# Side-chain requirements for a nanobody against an EthD domain

The site addressed here, on an EthD domain-containing protein from Pseudomonadota, offers few large side chains to grip. It joins a helical surface rich in alanine and glycine to a short loop and a β-strand, with charged residues on its flanks. A binder must cover this small-residue surface while accommodating the backbone groups and charges that it shields from water.

Target sequence: MAKLVVLYKKPSNPAAFDAHYASTHAPLAKKIPGLTRYEISTGPVSTPQGESPWHLVAILGFDSVDALKAGLGSPEGRAAAGDLANFAQAGAELLIFDTKDA

Starting nanobody (VHH) sequence: DVQLVESGGGLVQAGGSLRLSCAASGFTSSDDSMYWGRQAPGKGREWVSFISGDGSDTAYASSVKGRFTISRDNAKNTLYLQMNNLKPEDTALYYCAKEEWRGTLLRFSWGQGTQVTVSS

Computed backbone of the complex, before any changes:
């Protein structure tokens, strides 16, 4: 099982970010082929030391890294990635990895 | 910093064609993907098209597929959008965006846009 984790930096207009994410970005991301799970954070993203630089964390699950890469390379994946320009102006970290039970 | 300036917009009748350009200057990289987006009056921004850094991979929103063609000329740091068979619903402010990678951080630069108006 593989994950794509997106860490979105805090935006200058959090309300506009949240509105666009809910109305446009999430529907686009749900169309990515091979997506098996899609979770986003609710409320503030914090650390044990207090605040973090992150506004929202998204976690997308796939059966494998190959399935993840195929999903991201599809027209639907490209549409979702391109939409980041419309709301994620502060930037994002994108992390891709396999998982196993520890 | 990357600066993006769109041009080529204007007034055109339905069925017509326009070619938009997006000139990139400043700290640019031919490895970065580029995008066209648009914003119709009173509506949110929407993605229109994508092109990879070397131009080999492209994608389009379903509303424009078959009518619009994205391309790039990396020697000129310029992105293009050929728009054919234009419809009144294509009326929008069109803008380009460029990925910027700072290590692992992905950011975007985007321009102010060029107006396209399609009359019936």

All structures and binding outcomes described here are computed, not measured. Residues are numbered sequentially along each chain, without an antibody numbering scheme. Every edit is in the binder, and each mutant is made from and compared with the current lead, the best design so far.

In the starting model, the binder's CDR3 loop runs along the target's strand and loop, while CDR1, CDR2 and several framework residues face the helical surface. Binder Asp57 forms a salt bridge with target Arg78.

## 1. p.Leu105Asn

In CDR3, Leu105 lies against target Lys9, Gly91, Ala92 and Glu93. Replacing it with asparagine is computed to be highly unfavorable, and no reliable binding geometry emerges. The two side chains are similar in size, so the likely cost is the exchange of a nonpolar surface for an amide.

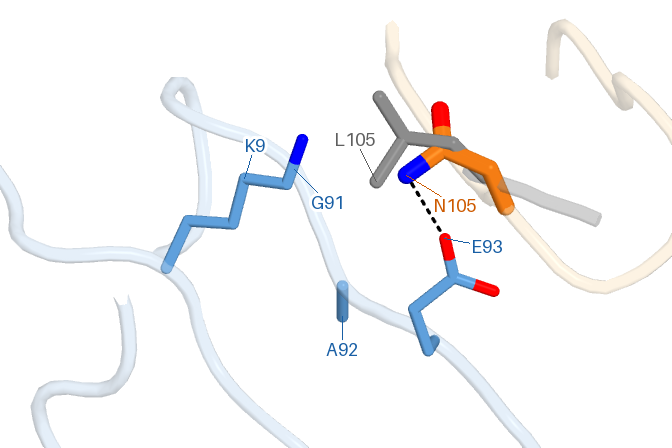
The p.Leu105Asn edit, with the old side chain in gray, the new one in orange, and target Lys9, Gly91, Ala92 and Glu93 in blue. These views use one predicted model apiece and draw its polar contacts as dashes; only those that persist from model to model count as bonds in the text.

## 2. p.Thr104Tyr + p.Leu106Ile

Both edits fall in CDR3, where Thr104 hydrogen-bonds to target Glu93, and Leu106 contacts target Leu94 and pairs its backbone with that of target Ala92. Predicted binding is much weaker. The binder's placement becomes uncertain; either the bulky ring or isoleucine's branch near the backbone could disturb the pairing.

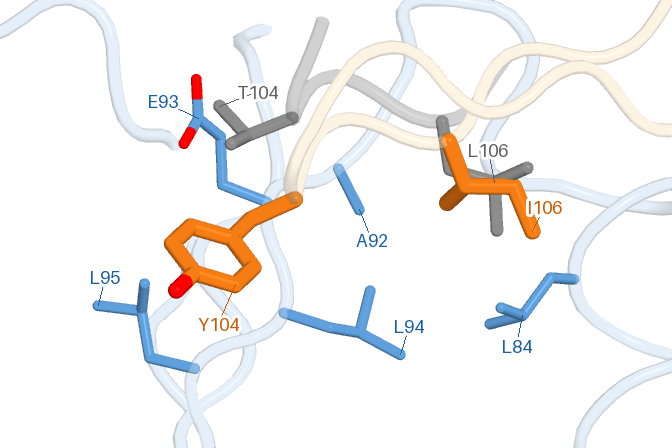
The p.Thr104Tyr + p.Leu106Ile edits with target Leu84, Ala92, Glu93, Leu94 and Leu95.

## 3. p.Tyr35Ser

Tyr35 in CDR1 rests on target Ala81 and Gly82. The serine mutant scores below the current lead. Ser35 only grazes target Gly82, suggesting that a short side chain cannot span the gap to this part of the helix.

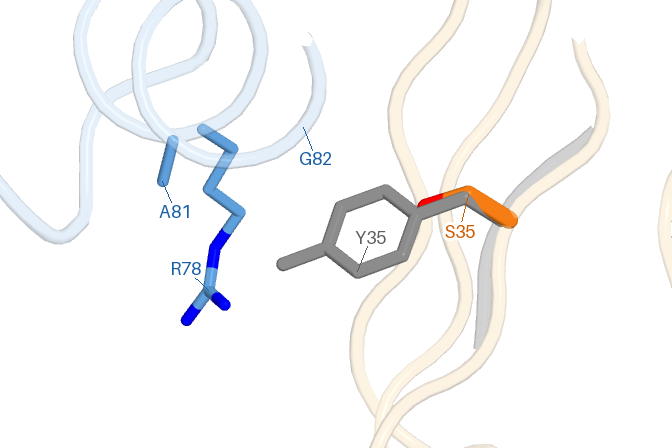
The p.Tyr35Ser edit beside target Arg78, Ala81 and Gly82.

## 4. p.Leu106Lys

Lysine replaces the CDR3 leucine that contacts target Leu94 and shares a backbone hydrogen bond with target Ala92. The edit is predicted to be severely damaging, leaving no well-defined complex. Lysine has the same backbone groups, so the problem is probably its charge in a nonpolar setting.

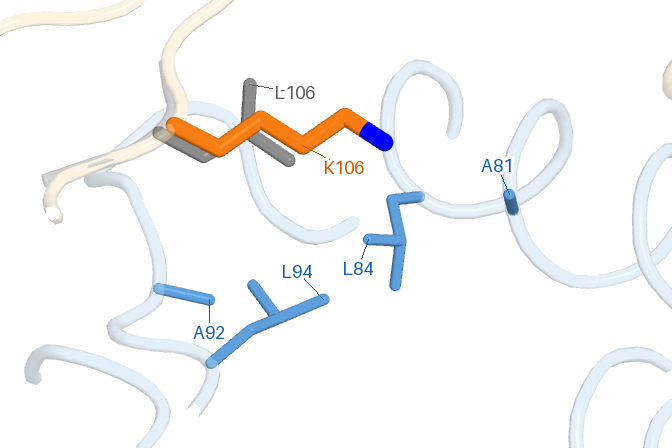
The p.Leu106Lys edit among target Ala81, Leu84, Ala92 and Leu94.

## 5. p.Thr104Ser

This edit removes a methyl group from Thr104, the CDR3 hydrogen-bond partner of target Glu93. Predicted binding is weaker. Ser104 keeps the bond, so the contacts do not explain the loss; threonine's β-branch may help hold the backbone extended.

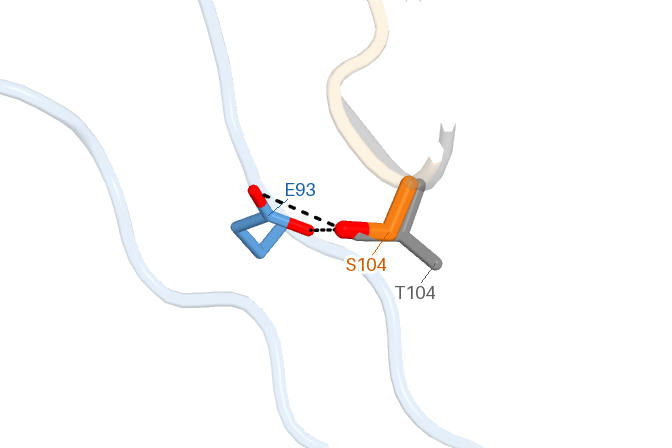
The p.Thr104Ser edit next to target Glu93.

## 6. p.Thr104Trp + p.Phe108Trp

Tryptophan enters CDR3 twice, replacing Thr104, bonded to target Glu93, and Phe108, seated on target Leu84 and Ala85. The mutant scores far below the current lead and cannot be placed with confidence. Either indole may be too bulky, and the threonine hydroxyl is also gone.

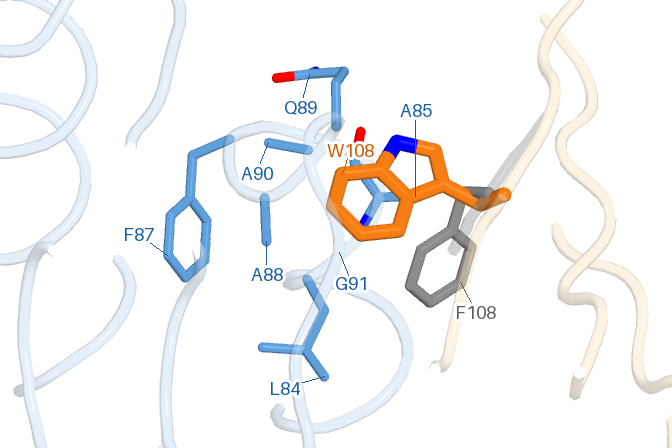
The p.Phe108Trp edit, superposed on the earlier design's pose, with target residues including Leu84, Ala85, Phe87 and Gln89.

## 7. p.Leu105Val

Valine shortens the CDR3 side chain that covers target Lys9 and Gly91 through Glu93. This is computed to be strongly unfavorable, with no dependable bound arrangement. Hydrophobicity alone thus seems insufficient at binder position 105, and leucine's reach probably matters too.

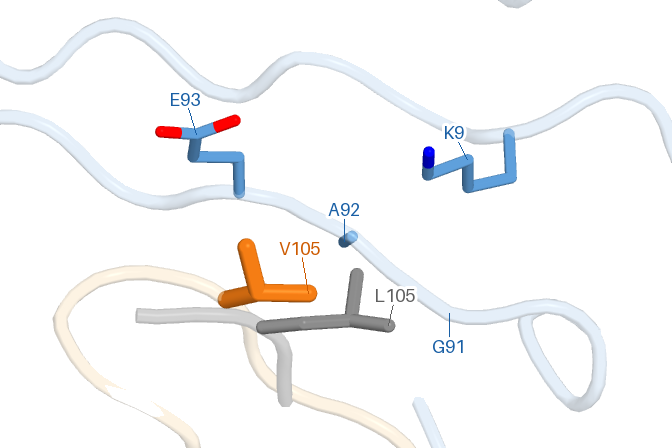
The p.Leu105Val edit with target Lys9, Gly91, Ala92 and Glu93.

## 8. p.Leu105Lys

The same leucine, lying across target Lys9 and Gly91 through Glu93, now becomes lysine. The mutant scores below the current lead. Of those partners, Lys105 retains only Glu93. Elsewhere, binder Trp101 meets target Leu94, while binder Thr104 gains a backbone hydrogen bond with target Leu94 and contact with target Leu95. Lysine's long aliphatic stem may partly substitute for leucine, but the added contacts apparently do not repay the loss.

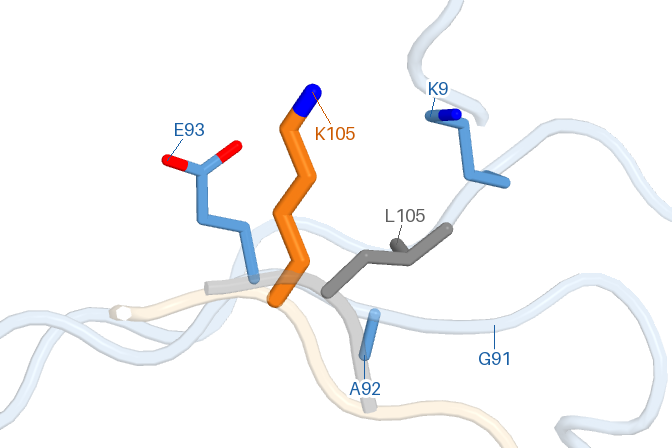
The p.Leu105Lys edit with target Lys9, Gly91, Ala92 and Glu93.

## 9. p.Ser33Pro + p.Glu100Asp

Neither Ser33 in CDR1 nor Glu100 in CDR3 touches the target consistently. The pair of edits is predicted to be advantageous, and this mutant becomes the current lead. The new residues also lack persistent contacts, leaving the gain unexplained by direct interactions. Proline's rigidity or the shorter acid might settle a loop, but their contributions cannot be separated.

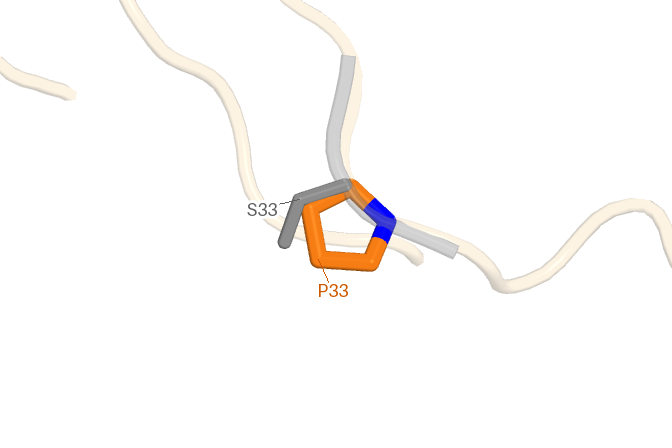
The p.Ser33Pro edit, with no target residue near enough to be drawn.

## 10. p.Thr104His + p.Leu106Arg

In CDR3, Thr104 bonds to target Glu93, and Leu106 engages target Ala92 and Leu94. With histidine and arginine in their places, predicted binding is far weaker. No trustworthy orientation is found. Arginine plausibly shares lysine's difficulty at binder position 106, although histidine may also contribute.

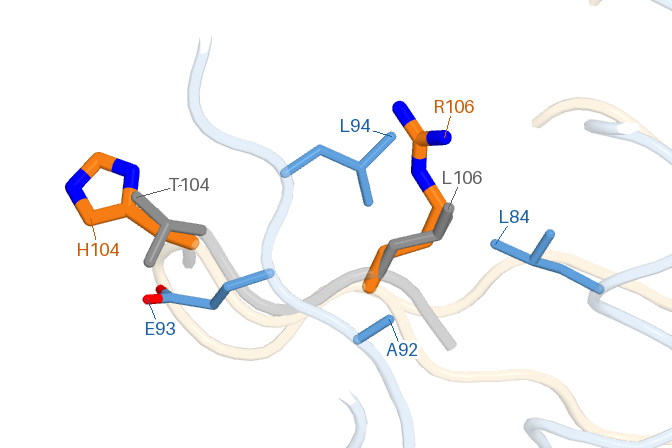
The p.Thr104His + p.Leu106Arg edits with target Leu84, Ala92, Glu93 and Leu94.

## 11. p.Tyr35Ser + p.Ala59His

In the current lead, CDR1 Tyr35 contacts target Gly82, and CDR2 Ala59 contacts target Arg78. The double edit is computed to be very unfavorable, and the complex is poorly defined. Serine is already costly alone in mutant 3, and histidine may add crowding near the target arginine.

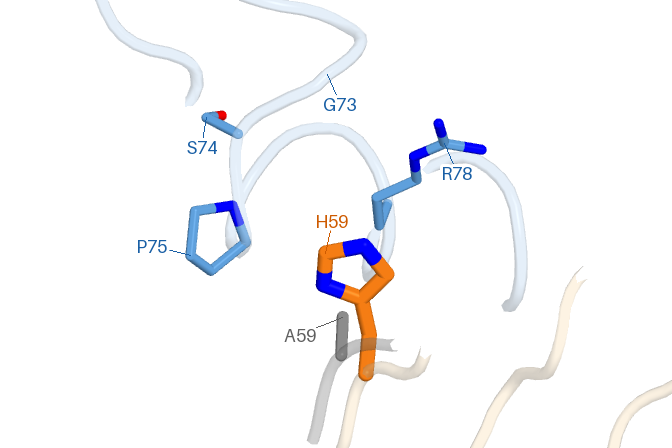
The p.Ala59His edit near target Gly73, Ser74, Pro75 and Arg78.

## 12. p.Trp101Arg

Arginine replaces Trp101, a CDR3 residue without lasting target contact. The edit is predicted to be tolerated, scoring about level with the current lead, and is not carried forward. Arg101 likewise finds no regular partner, though binder Phe50 loses contact with target Arg78. The position probably accepts such different chemistry because it lies outside the main interface.

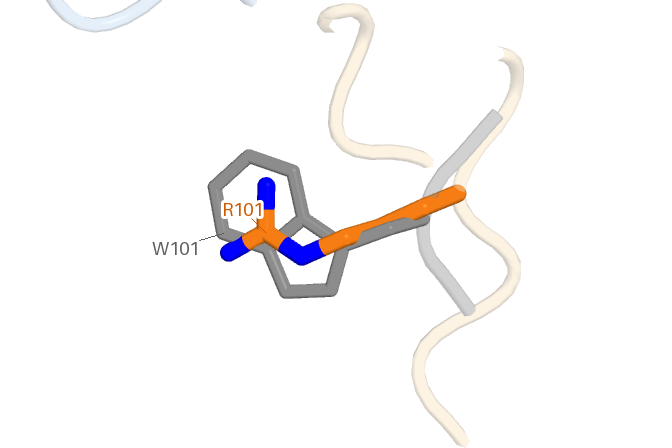
The p.Trp101Arg edit, with no target residue within drawing range.

## 13. p.Phe50Pro + p.Leu105Tyr

Phe50 in CDR2 leans on target Arg78, while Leu105 in CDR3 covers target Lys9 and Gly91 through Glu93. Together the edits are predicted to be heavily damaging, and the binding mode is unresolved. Proline could distort the binder's strand, tyrosine could fit poorly in leucine's space, or both.

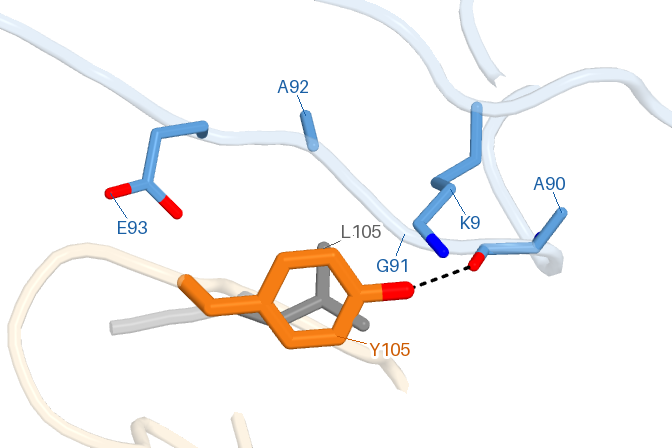
The p.Leu105Tyr edit with target Lys9 and Ala90 through Glu93.

## 14. p.Tyr35Thr + p.Phe108Met

Two aromatic residues are replaced: CDR1 Tyr35, on target Gly82, and CDR3 Phe108, on target Leu84 and Ala85. Predicted binding is stronger, and both edits pass into the current lead.

Met108 keeps both of phenylalanine's partners, whereas Thr35 scarcely reaches target Gly82. In the binder's framework, Trp47 exchanges contact with target Gly82 for target Pro75, and Trp110 takes over from Tyr95 in hydrogen-bonding to target Asn86. Flexible methionine may allow a better seating on the helical surface, but this mutant alone cannot assign the credit.

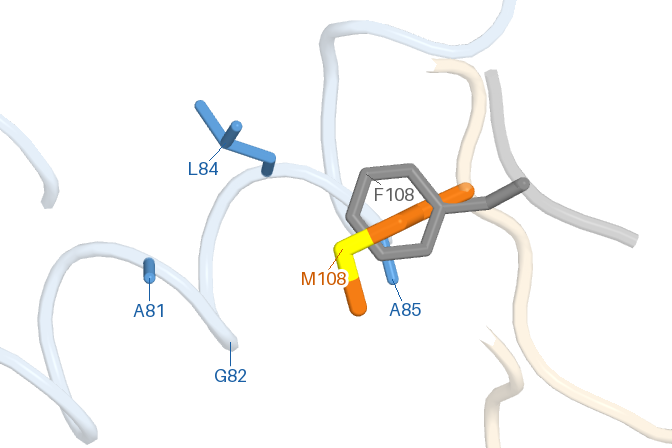
The p.Phe108Met edit with target Ala81, Gly82, Leu84 and Ala85.

## 15. p.Met108Leu

Leucine replaces the CDR3 methionine resting on target Leu84 and Ala85. The mutant scores far below the current lead. Leu108 contacts target Gly82 and Ala85 but misses Leu84. Binder Arg107 also loses its packing against target Gly91, as does binder Trp110 against target Asn86. The shorter, branched side chain probably fits differently enough to displace its neighbors.

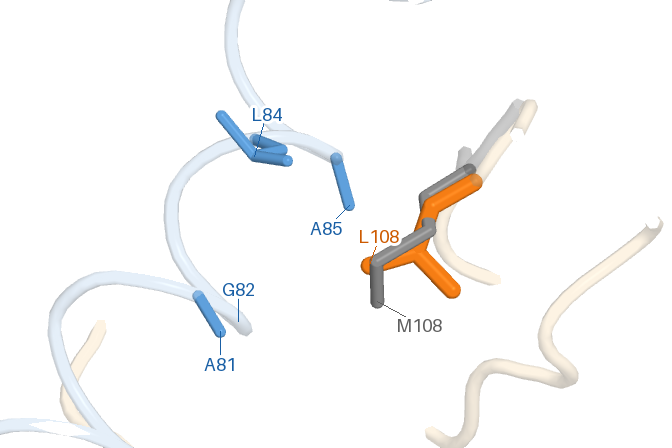
The p.Met108Leu edit with target Ala81, Gly82, Leu84 and Ala85.

## 16. p.Met108Phe + p.Ser109Trp

Within CDR3, Met108 contacts target Leu84 and Ala85, and Ser109 lightly brushes target Ala85 and Gln89. Restoring phenylalanine while adding tryptophan is computed to be highly unfavorable. No convincing complex results, perhaps because adjacent aromatic rings crowd this segment, though either edit could be responsible.

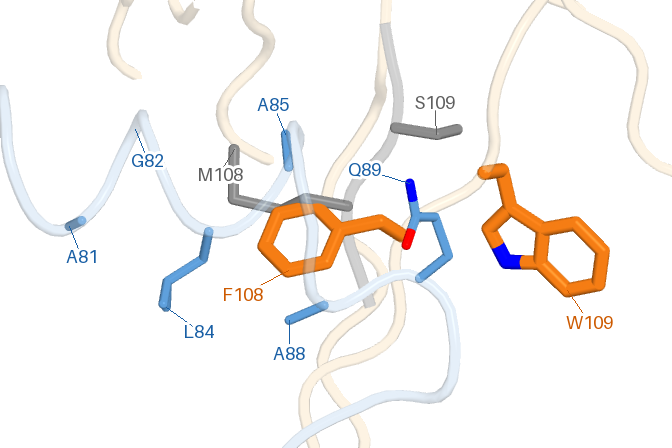
The p.Met108Phe + p.Ser109Trp edits with target residues including Leu84, Ala85, Ala88 and Gln89.

## 17. p.Ser29Phe + p.Met108Phe

Phenylalanine replaces both CDR1 Ser29, which has no stable target contact, and CDR3 Met108, on target Leu84 and Ala85. Predicted binding is much weaker.

Phe29 finds no steady partner, and Phe108 keeps methionine's. The framework changes of mutant 14 reverse: binder Trp47 returns from target Pro75 to Gly82, and the hydrogen bond to target Asn86 passes from binder Trp110 back to Tyr95. Trp110 also leaves target Ala85. This pattern implicates position 108, although a cost from Phe29 cannot be excluded.

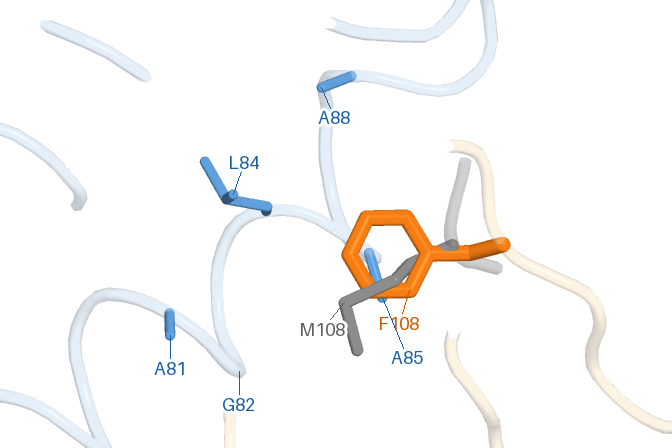
The p.Met108Phe edit with target Ala81, Gly82, Leu84, Ala85 and Ala88.

## 18. p.Thr104Leu

Leucine replaces the CDR3 threonine that hydrogen-bonds to target Glu93. The edit is predicted to be severely damaging, and the binder's position is left in doubt. Leucine lacks both the hydroxyl and the β-branch, which may explain why it costs more than serine.

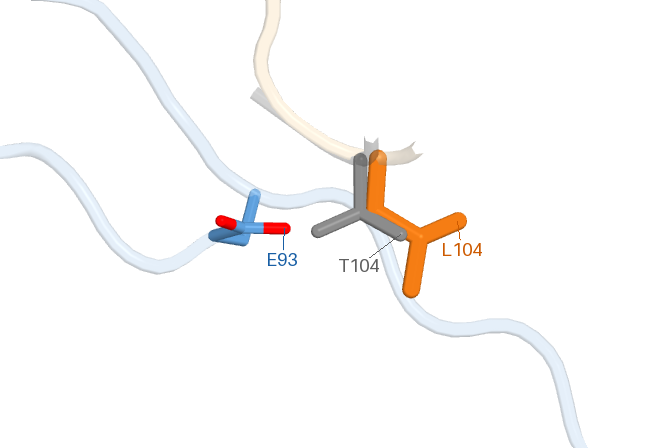
The p.Thr104Leu edit, superposed on the earlier design's pose, beside target Glu93.

## 19. p.Thr35Tyr

Tyrosine returns to CDR1 in place of Thr35, which only skims target Gly82. The edit is computed to be favorable and is kept. Tyr35 packs against target Ala81 and Gly82, probably filling space that serine and threonine leave open. This mutant differs from mutant 9 only by p.Phe108Met, so the predicted gain in mutant 14 can now be credited to methionine.

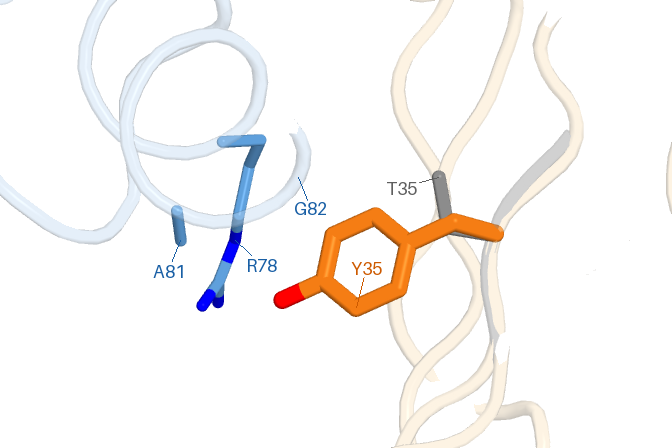
The p.Thr35Tyr edit beside target Arg78, Ala81 and Gly82.

## The resulting design

Mutant 19 is the best design overall, carrying p.Ser33Pro + p.Glu100Asp + p.Phe108Met relative to the start. It scores far above the starting nanobody, and its interface is predicted with confidence.

Final sequence: DVQLVESGGGLVQAGGSLRLSCAASGFTSSDDPMYWGRQAPGKGREWVSFISGDGSDTAYASSVKGRFTISRDNAKNTLYLQMNNLKPEDTALYYCAKEDWRGTLLRMSWGQGTQVTVSS

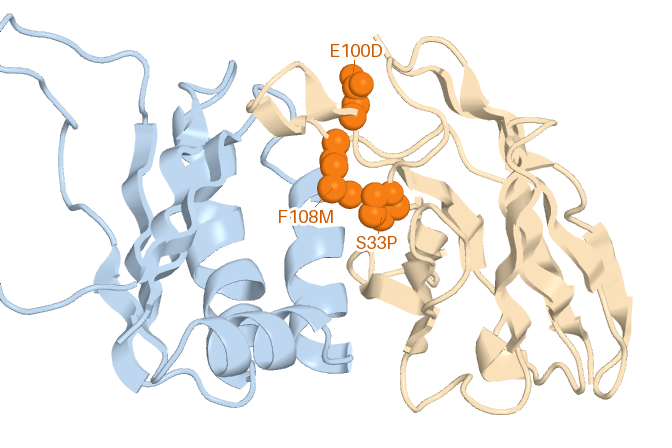
The final complex, with the target in pale blue, the binder in pale orange, and side chains that differ from the start as orange spheres.

## What this target wants from a binder

Along the target's strand, the predictions favor a closely specified CDR3 segment. Binder Thr104 offers a small, β-branched side chain with a hydroxyl for target Glu93. Binder Leu105 supplies nonpolar reach across target Lys9 and Gly91 through Glu93. Binder Leu106 pairs its backbone with target Ala92 and packs against target Leu94, and binder Arg107, never varied, continues onto target Ala90 and Gly91.

On the helical surface, they favor flexible, unbranched methionine at binder position 108, against target Gly82, Leu84 and Ala85, and a tyrosine ring at binder position 35, reaching target Ala81 and Gly82. Binder Trp47, Phe50, Asp57 and Ala59 surround target Arg78, and binder Trp110 bonds to target Asn86, although none is tested singly. Away from the contacts, binder Pro33 and Asp100 are favored as a pair, and position 101 tolerates arginine.

In the binder, the predictions argue against short side chains at 35, serine or leucine at 104, polar or shortened residues at 105, positive charge at 106, and leucine at 108. Aromatic residues at 104 also fare poorly, though only tested alongside other edits. Even conservative exchanges in this CDR3 segment can weaken predicted binding, so side-chain shape needs as much attention as polarity.